The target is an exopolyphosphatase from unclassified bacteria.

Target sequence: MGDKRMEGVFRLMRRYDGEEAHSRHVCKLALELFDQLQALHGLSALERQWLEAAALLHDIGWSQAGQAHHKASLRLILHERLPGWSDEEALIIANIARYHRKSAPRSKHRHFARLSSKRRESVICLAALLRLADGLDRLHDGRVKRITCTPANAHVRIRLAAGRDPSPALAGLEKKKELFEEHYQRKLVLDAAPA

Starting antibody Fv, numbered sequentially along each chain: VH: DVQLVESGGGLVQPGGSRKLSCSASGFTLSGYNMHWVRQAPEKGLEWVAYIRVIDGKKYYADTVKGRFTISRDDPKNTLFLQMTSLRSEDTAMYYCVRLNRFPIRNRIDFWGQGTTLTVSS VL: DIVMTQATSSVPVTPGESVSISCRSSKSVLYKDVFDFLYWFLQRPGQSPQLLIYRAEDRQSGVPDRFSGSGSGTAFTLTISRLEAEDVGVYYCMQTNKVPYTFGAGTKLELK

Computed backbone of the complex, before any changes:
């Protein structure tokens, strides 16, 4: 059942996404963040599936002329109607993908405004992780192979296992961390320990 | 189990000073937004101060600015409220409160039982 | 400062009935256009306050579903359906959108 509805997500990604390797890699990193930060967010396996779907679909909007790609990704997800996902789930996934970059979620944004307070929290918490994962692969070359998160009282330490110079990934993380720090109430700290 | 235990209240003369303490157990208080809230006899609740988790910034109600200082001792897992230039209107039950904005696997609030400060000649 | 107004100071109640308590803020408590940081607390006689509702509409874990919150921006309502005797006490709204954080003056529910 879970595998069946993920097949539709993969088909939609392959149909519209010109950089499937990047989207798969961002998904992998986003799920590593999700799993290692479980003690902080306490989110369910269902929310993990929403993150997975949104990560795979976050860049499909580049296929659409004349639109900001993150907004176009939202519209494509809603238009294509994913088999096996409810209308509410599709709306949630679309919002997570929409908010992987640029402005934070706002109630004045039409599709975000229709979510309940609880679902807005889910979207924000998941989009925060997706932003970090996207920042880590900003060069689309998969250089970050694995991440290690160590949560603490006032911060989360992140160590990267990279196949080459991690500096672009660290810069990408720094640019994308604000939503995470605000909503997880932790500073993101890059571990300086030797590899 | 989570507990917050306040102490240090009692009788103080106007113009005097007092330091309230709040011992936390069952969690590490430096990982949460921690507040002082007071309730004068037969009155409602008044927020007094908090120390923000992410950066340790301190914020105060206008009625106590310049007179009260919130602080914590992380090794002792203890929150403090240093009060100076006390006035009769500072007479209240003082609560130590953990109050989160976002429910990350935890109950949003925990309140201590309070400690009573009486400012009277 | 955001002033929180609970216009009704006391409401006589009977177990089994539905009761609504209002709270208005002088400015929006909608944090960054995302969440209304509006809380409802109950203080039973002789006890510390306990949280019932956060973000205007979300029930705290362990709070019975007869408690519900609604509203947005500057106008909020706590509704208690099928009121029980243990629900008597003083209800406070509070905002954490802007420092200084502020409480309403309270609304006391008391048995007739």
């Amino acid at each position: 059942m879970g595998d069946k509805r993920m097949e539709g997500v993969f088909r939609l990604m392959r149909r519209y996404d010109g950089e499937e390797a990047h989207s798969r890699h961002v998904c992998k990193l986003a799920l590593e963040l999700f799993d290692q930060l479980q003690a902080l967010h306490g989110l369910s396996a269902l929310e993990r599936q929403w993150l997975e779907a949104a990560a795979l679909l976050h860049d499909i909007g580049w296929s659409q002329a004349g639109q900001a790609h993150h907004k176009a990704s939202l519209r494509l997800i809603l238009h294509e109607r994913l088999p096996g996902w409810s209308d509410e789930e599709a709306l949630i996934i679309a919002n997570i993908a929409r908010y992987h970059r640029k402005s934070a979620p706002r109630s004045k944004h039409r599709h975000f405004a229709r979510l309940s307070s609880k679902r807005r929290e889910s979207v924000i918490c998941l989009a925060a992780l997706l932003r970090l994962a996207d920042g880590l692969d900003r060069l689309h070359d998969g250089r970050v192979k694995r991440i290690t998160c160590t949560p603490a009282n006032a911060h989360v330490r992140i160590r990267l296992a990279a196949g080459r110079d991690p500096s672009p990934a660290l810069a990408g993380l720094e640019k994308k961390k604000e939503l995470f720090e605000e909503h997880y109430q932790r500073k993101l700290v890059l571990d300086a320990a030797p590899a | 189990d989570v507990q917050l235990v306040e102490s240090g209240g009692g009788l103080v003369q106007p113009g005097g000073s007092r330091k309230l303490s709040c011992s936390a157990s069952g969690f590490t208080l430096s990982g949460y937004n921690m507040h002082w809230v007071r309730q004068a006899p037969e009155k409602g609740l008044e927020w007094v101060a908090y120390i923000r988790v992410i950066d340790g910034k301190k914020y105060y109600a206008d009625t106590v600015k310049g007179r009260f200082t919130i602080s914590r001792d992380d090794p002792k897992n203890t929150l403090f409220l240093q009060m100076t230039s006390l006035r009769s209107e500072d007479t209240a039950m003082y609560y130590c409160v953990r109050l989160n904005r976002f429910p990350i696997r935890n109950r949003i609030d925990f309140w201590g039982q309070g400690t009573t400060l009486t400012v009277s000649s | 400062d955001i002033v929180m107004t609970q216009a009704t100071s006391s409401v006589p109640v009977t177990p089994g009935e539905s009761v609504s308590i209002s709270c208005r803020s002088s400015k929006s408590v909608l944090y960054k256009d995302v969440f209304d940081f509006l809380y409802w607390f109950l203080q039973r006689p002789g006890q510390s306050p306990q949280l019932l509702i956060y973000r205007a509409e979300d029930r705290q874990s362990g709070v019975p579903d007869r408690f519900s919150g609604s509203g947005s921006g500057t106008a909020f309502t706590l509704t208690i359906s099928r009121l029980e005797a243990e629900d008597v006490g003083v209800y406070y709204c509070m905002q954490t959108n802007k420092v200084p954080y502020t409480f309403g003056a309270g609304t006391k529910l008391e048995l007739k």

Every structure and outcome here is a model's prediction, not a laboratory measurement.

## Variant 1

Q: Does VL K32A+R55H weaken the predicted interaction with the target?

A: Yes, greatly. In the template, the best design so far, VL K32 forms a salt bridge with target E182, while VL R55 forms one with target E121 and hydrogen-bonds to target S117. The variant has no reliable binding pose. Alanine is uncharged and histidine is short and mostly neutral, so both bridges are probably lost.

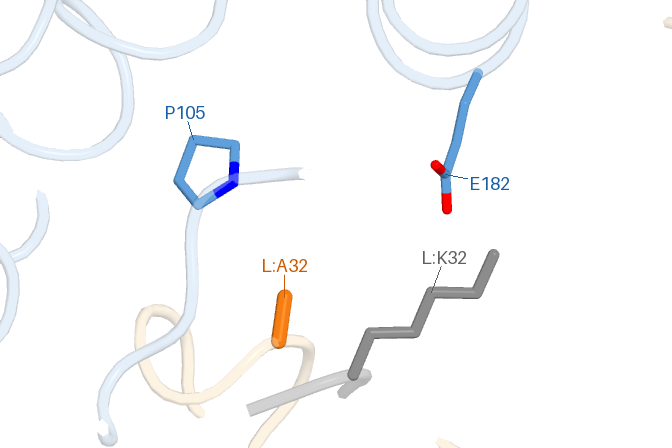
VL K32A is overlaid on the template's pose near target P105 and E182, with the old side chain gray, the new one orange and target residues blue. Dashes in these pictures mark polar contacts in a single prediction; the discussion ignores those that don't recur across predictions.

## Variant 2

Q: What happens to predicted binding with VH G31L+I54D?

A: It falls sharply. The backbone of VH G31 hydrogen-bonds to target R186, and VH I54 rests against target E181, R186 and K187. After the changes, the model cannot place the binder with confidence. Leucine may crowd the close backbone approach, or aspartate may be a poor substitute for nonpolar packing.

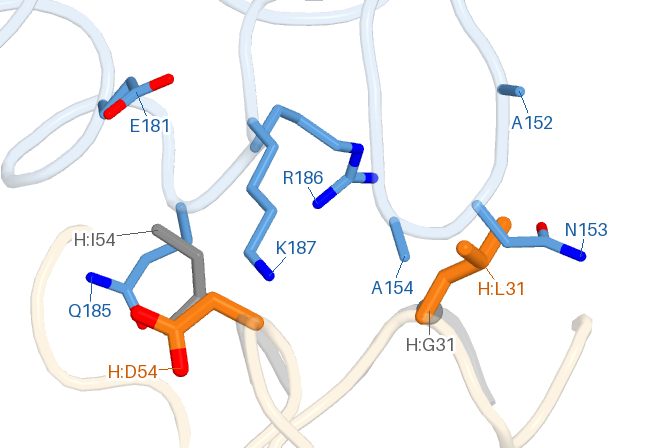
VH G31L+I54D is overlaid on the template's pose near target E181, R186 and K187.

## Variant 3

Q: Is the effect of VH I104L + VL V34I on predicted affinity positive, negative or null?

A: Positive. VL I34 keeps valine's contact with target F112 and backbone hydrogen bond to target R120, and its extra carbon brings target I124 within reach. VH L104 retains target H41 and Y184 but leaves L40, while VH R105 loses target G42. A closer hydrophobic fit may explain the gain, though neither change is isolated. Both enter the template.

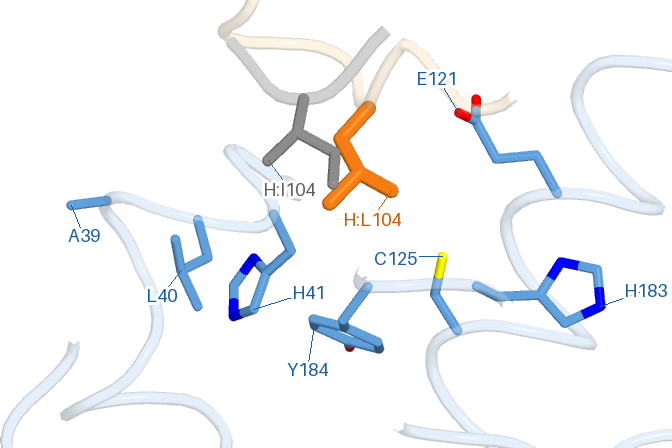
VH I104L is shown with target L40, H41 and Y184.

## Variant 4

Q: Up, down or flat: where does VL Y54L+R55S send predicted binding?

A: Far down. Framework residue VL Y54 only grazes target K118, whereas VL R55 engages target S117 and E121. No dependable pose emerges. Serine cannot replace arginine's reach or charge, making it the likelier cause, although the tyrosine may also matter.

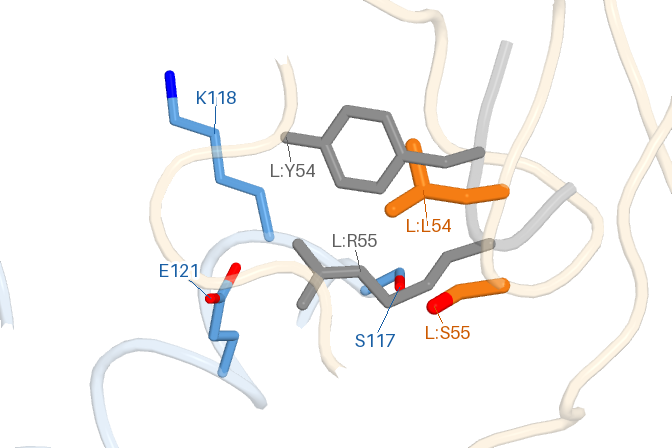
VL Y54L+R55S is shown with target S117, K118 and E121.

## Variant 5

Q: Would VH R105Y + VL R59D be preferred over the template for engaging the target?

A: No, the template is predicted to bind better. VH R105 now forms a salt bridge with target E121, but tyrosine merely brushes target A39 and L40. VL position 59 loses its faint contact with target K118. VL D33 gains packing against target R106, which apparently does not make up for the missing charge pair.

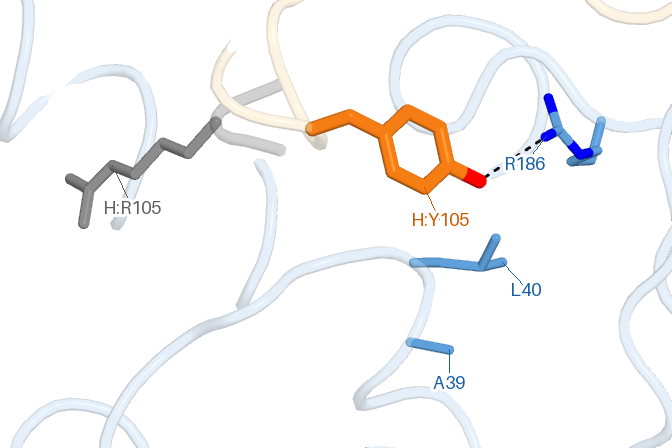
VH R105Y is shown with target A39 and L40, with the old binder overlaid on the new pose.

## Variant 6

Q: Is the design a worse binder than the template after VH G31D+D55S?

A: Yes, it is predicted to be much worse. VH D55 has no lasting target contact to lose, while VH G31 holds the backbone hydrogen bond to target R186. The variant's pose is uncertain. Even a charge complementary to that arginine fails here, hinting that position 31 lacks room for a side chain.

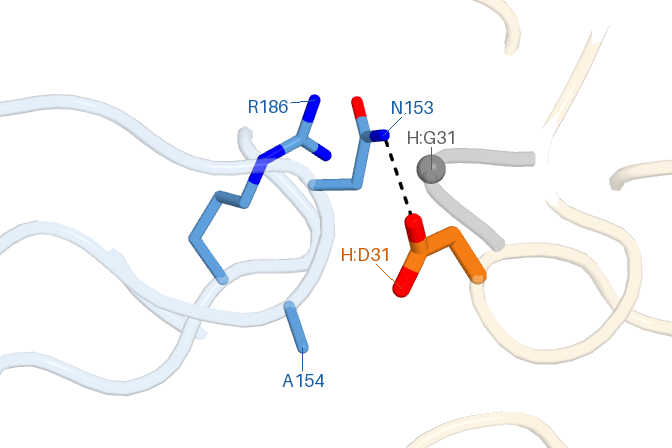
VH G31D is shown with target N153, A154 and R186.

## Variant 7

Q: Does VH I54Q+R105E weaken the modelled interaction?

A: Yes, severely. VH I54 lies against target Q185, R186 and K187, but glutamine keeps only Q185. VH E105 puts a negative charge beside target E121, probably turning attraction into repulsion. VH P103 and L104 gain some packing, but VH F102 loses target H183 and VL Y31 loses its hydrogen bond to target E182.

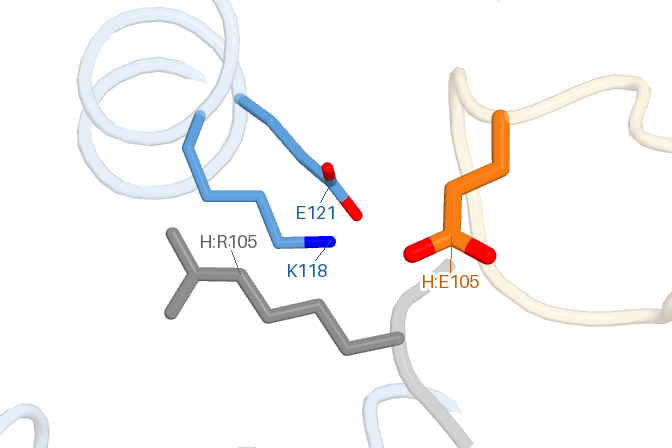
VH R105E is shown with target K118 and E121, with the old binder overlaid on the new pose.

## Variant 8

Q: How does predicted binding respond to VH S30P+F102H?

A: It drops steeply. VH S30 hydrogen-bonds to target N153, and VH F102 lies against target H183 and Q185. The model finds no convincing arrangement for the variant. Proline may distort CDR-H1, or the smaller, more polar histidine may pack less well than phenylalanine.

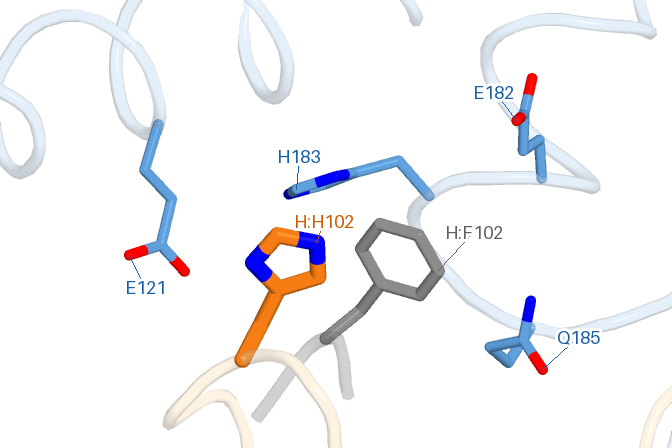
VH F102H is shown with target H183 and Q185.

## Variant 9

Q: Is the predicted effect of VH L104I + VL I34A positive, negative or null?

A: Strongly negative. VH L104 contacts target H41 and Y184, VL I34 contacts target F112 and I124, and the variant has no trustworthy pose. Isoleucine at VH 104 was compatible with the starting complex, so suspicion falls on alanine, which is probably too small to cover its hydrophobic patch.

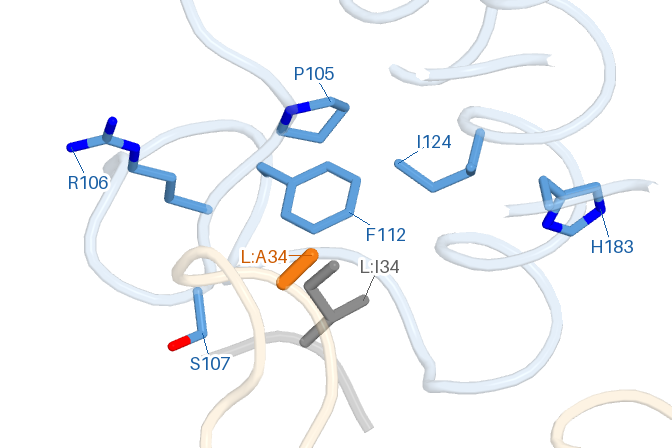
VL I34A is shown with target F112 and I124.

## Variant 10

Q: Does predicted binding go up, down or stay flat with VH G31T + VL I34D?

A: Down, by a lot. The template's VH G31 meets target R186 through its backbone, and VL I34 sits against target F112 and I124. The variant's placement is unresolved. Threonine may crowd the first site, and aspartate would put a charge on greasy surface at the second. Either could suffice.

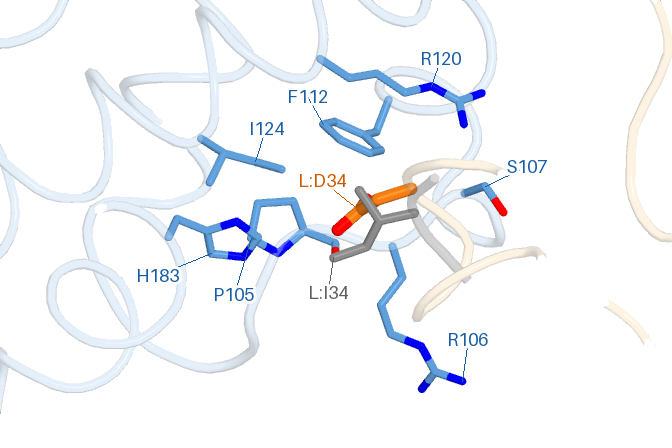
VL I34D is overlaid on the template's pose near target F112, R120 and I124.

## Variant 11

Q: Do the predictions prefer VH S30G + VL R59L to the template?

A: Yes, it is expected to bind better. VH G30 gives up serine's hydrogen bond to target N153 and only skims that residue. VL L59 loses the slight contact with target K118, while VL D33 gains packing against target R106. These contacts do not readily explain the gain, though removing a positive charge near the target's lysine may help. Both changes are kept.

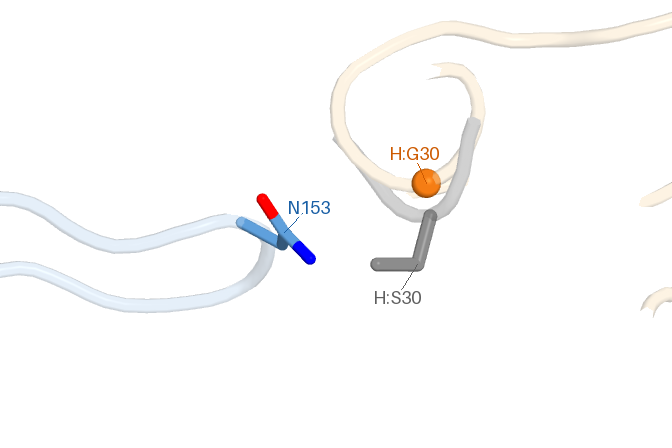
VH S30G is shown with target N153.

## Variant 12

Q: Is VH N100E+N106W predicted to bind worse than the template?

A: No, it binds better in the model. VH N106 hardly reaches target G42, whereas tryptophan lies against target H41 and G42 and hydrogen-bonds to the backbone of target L40. Its large ring and NH donor seem well suited to this edge. VL K32 also gains packing against target E182. VH 100 makes no stable target contact with either residue, so any contribution is likely indirect. Both changes join the template.

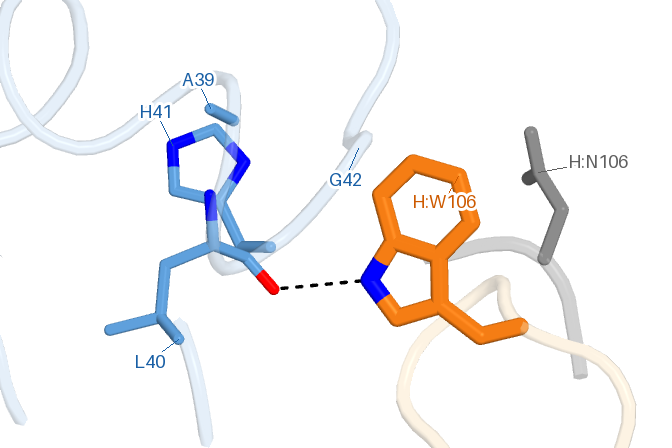
VH N106W is shown with target L40, H41 and G42.

## Variant 13

Q: Does VH N33Q + VL R55E weaken the computed interaction?

A: Yes, drastically. VH N33 has only a marginal contact with target Q185. VL R55 binds target S117 and E121, despite sitting near the like charge of target K118. No credible pose remains. Glutamate might suit that lysine, but it would repel target E121, which appears to be the more important partner.

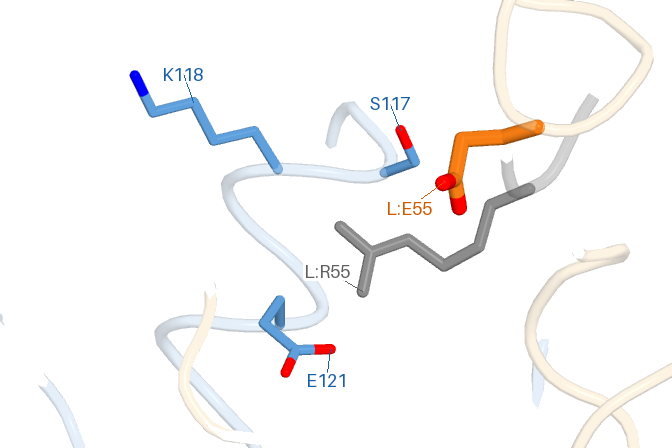
VL R55E is shown with target S117, K118 and E121.

## Variant 14

Q: What becomes of predicted binding after VH L104T + VL F35N?

A: It decreases greatly. VH L104 nestles against target H41, C125 and Y184, whereas threonine contacts target E121 and H183, hydrogen-bonding to the latter. VL F35 covers target R120, E121 and I124, but asparagine makes only glancing contacts. VH F102 loses target Q185, and VH R105 loses its salt bridge with target E47 while gaining a hydrogen bond to the target H41 backbone. The new polar bonds apparently cannot replace the hydrophobic packing.

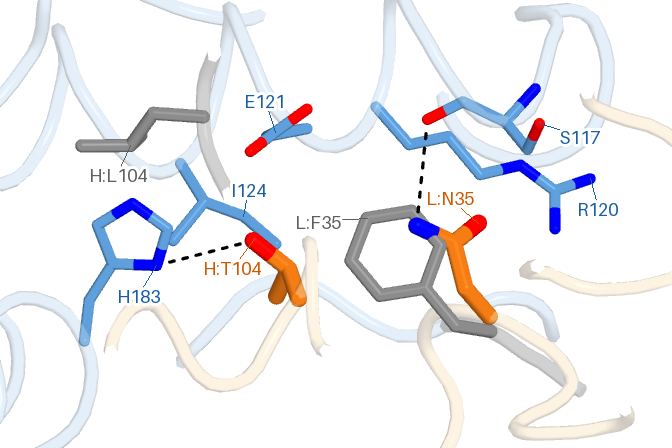
VH L104T + VL F35N is shown with target R120, E121, I124 and H183, with the old binder overlaid on the new pose.

## What the target wants

The best design is variant 12, carrying VH S30G+I104L+N100E+N106W and VL V34I+R59L. It has a confidently modelled interface and is predicted to bind far better than the start.

Final sequence: VH: DVQLVESGGGLVQPGGSRKLSCSASGFTLGGYNMHWVRQAPEKGLEWVAYIRVIDGKKYYADTVKGRFTISRDDPKNTLFLQMTSLRSEDTAMYYCVRLERFPLRWRIDFWGQGTTLTVSS VL: DIVMTQATSSVPVTPGESVSISCRSSKSVLYKDIFDFLYWFLQRPGQSPQLLIYRAEDLQSGVPDRFSGSGSGTAFTLTISRLEAEDVGVYYCMQTNKVPYTFGAGTKLELK

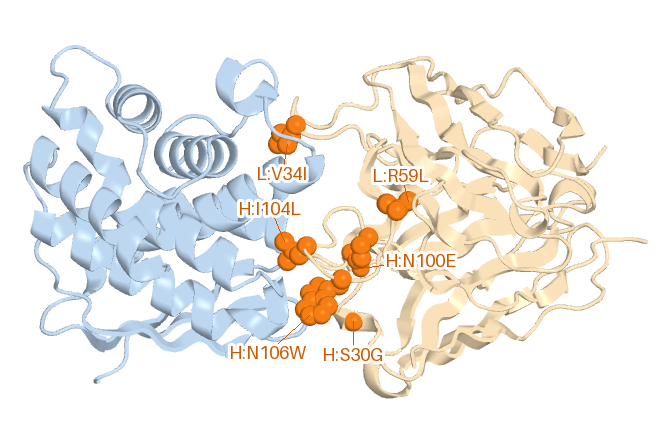
The whole final complex shows the target in pale blue, the binder in pale orange and the changed side chains as orange spheres.

Because every variant pairs two changes, preferences at single positions are inferences. The predictions favor hydrophobic side chains at VH L104, against target H41, C125 and Y184, and at VL I34 and F35, over target F112, R120 and I124. VH I54 and F102 add nonpolar packing around target H183 and Q185 to K187, and a large aromatic at VH 106 suits target L40 to G42.

They also favor matched charges: arginines at VH 105 and VL 55 for target E121, lysine at VL 32 for target E182, and the untested VL D33 opposite target R106. Glycine appears best at VH 31, beside target R186.

The predictions argue against acidic or neutral replacements for those basic residues, smaller or polar side chains at the hydrophobic sites, and added bulk at VH 31.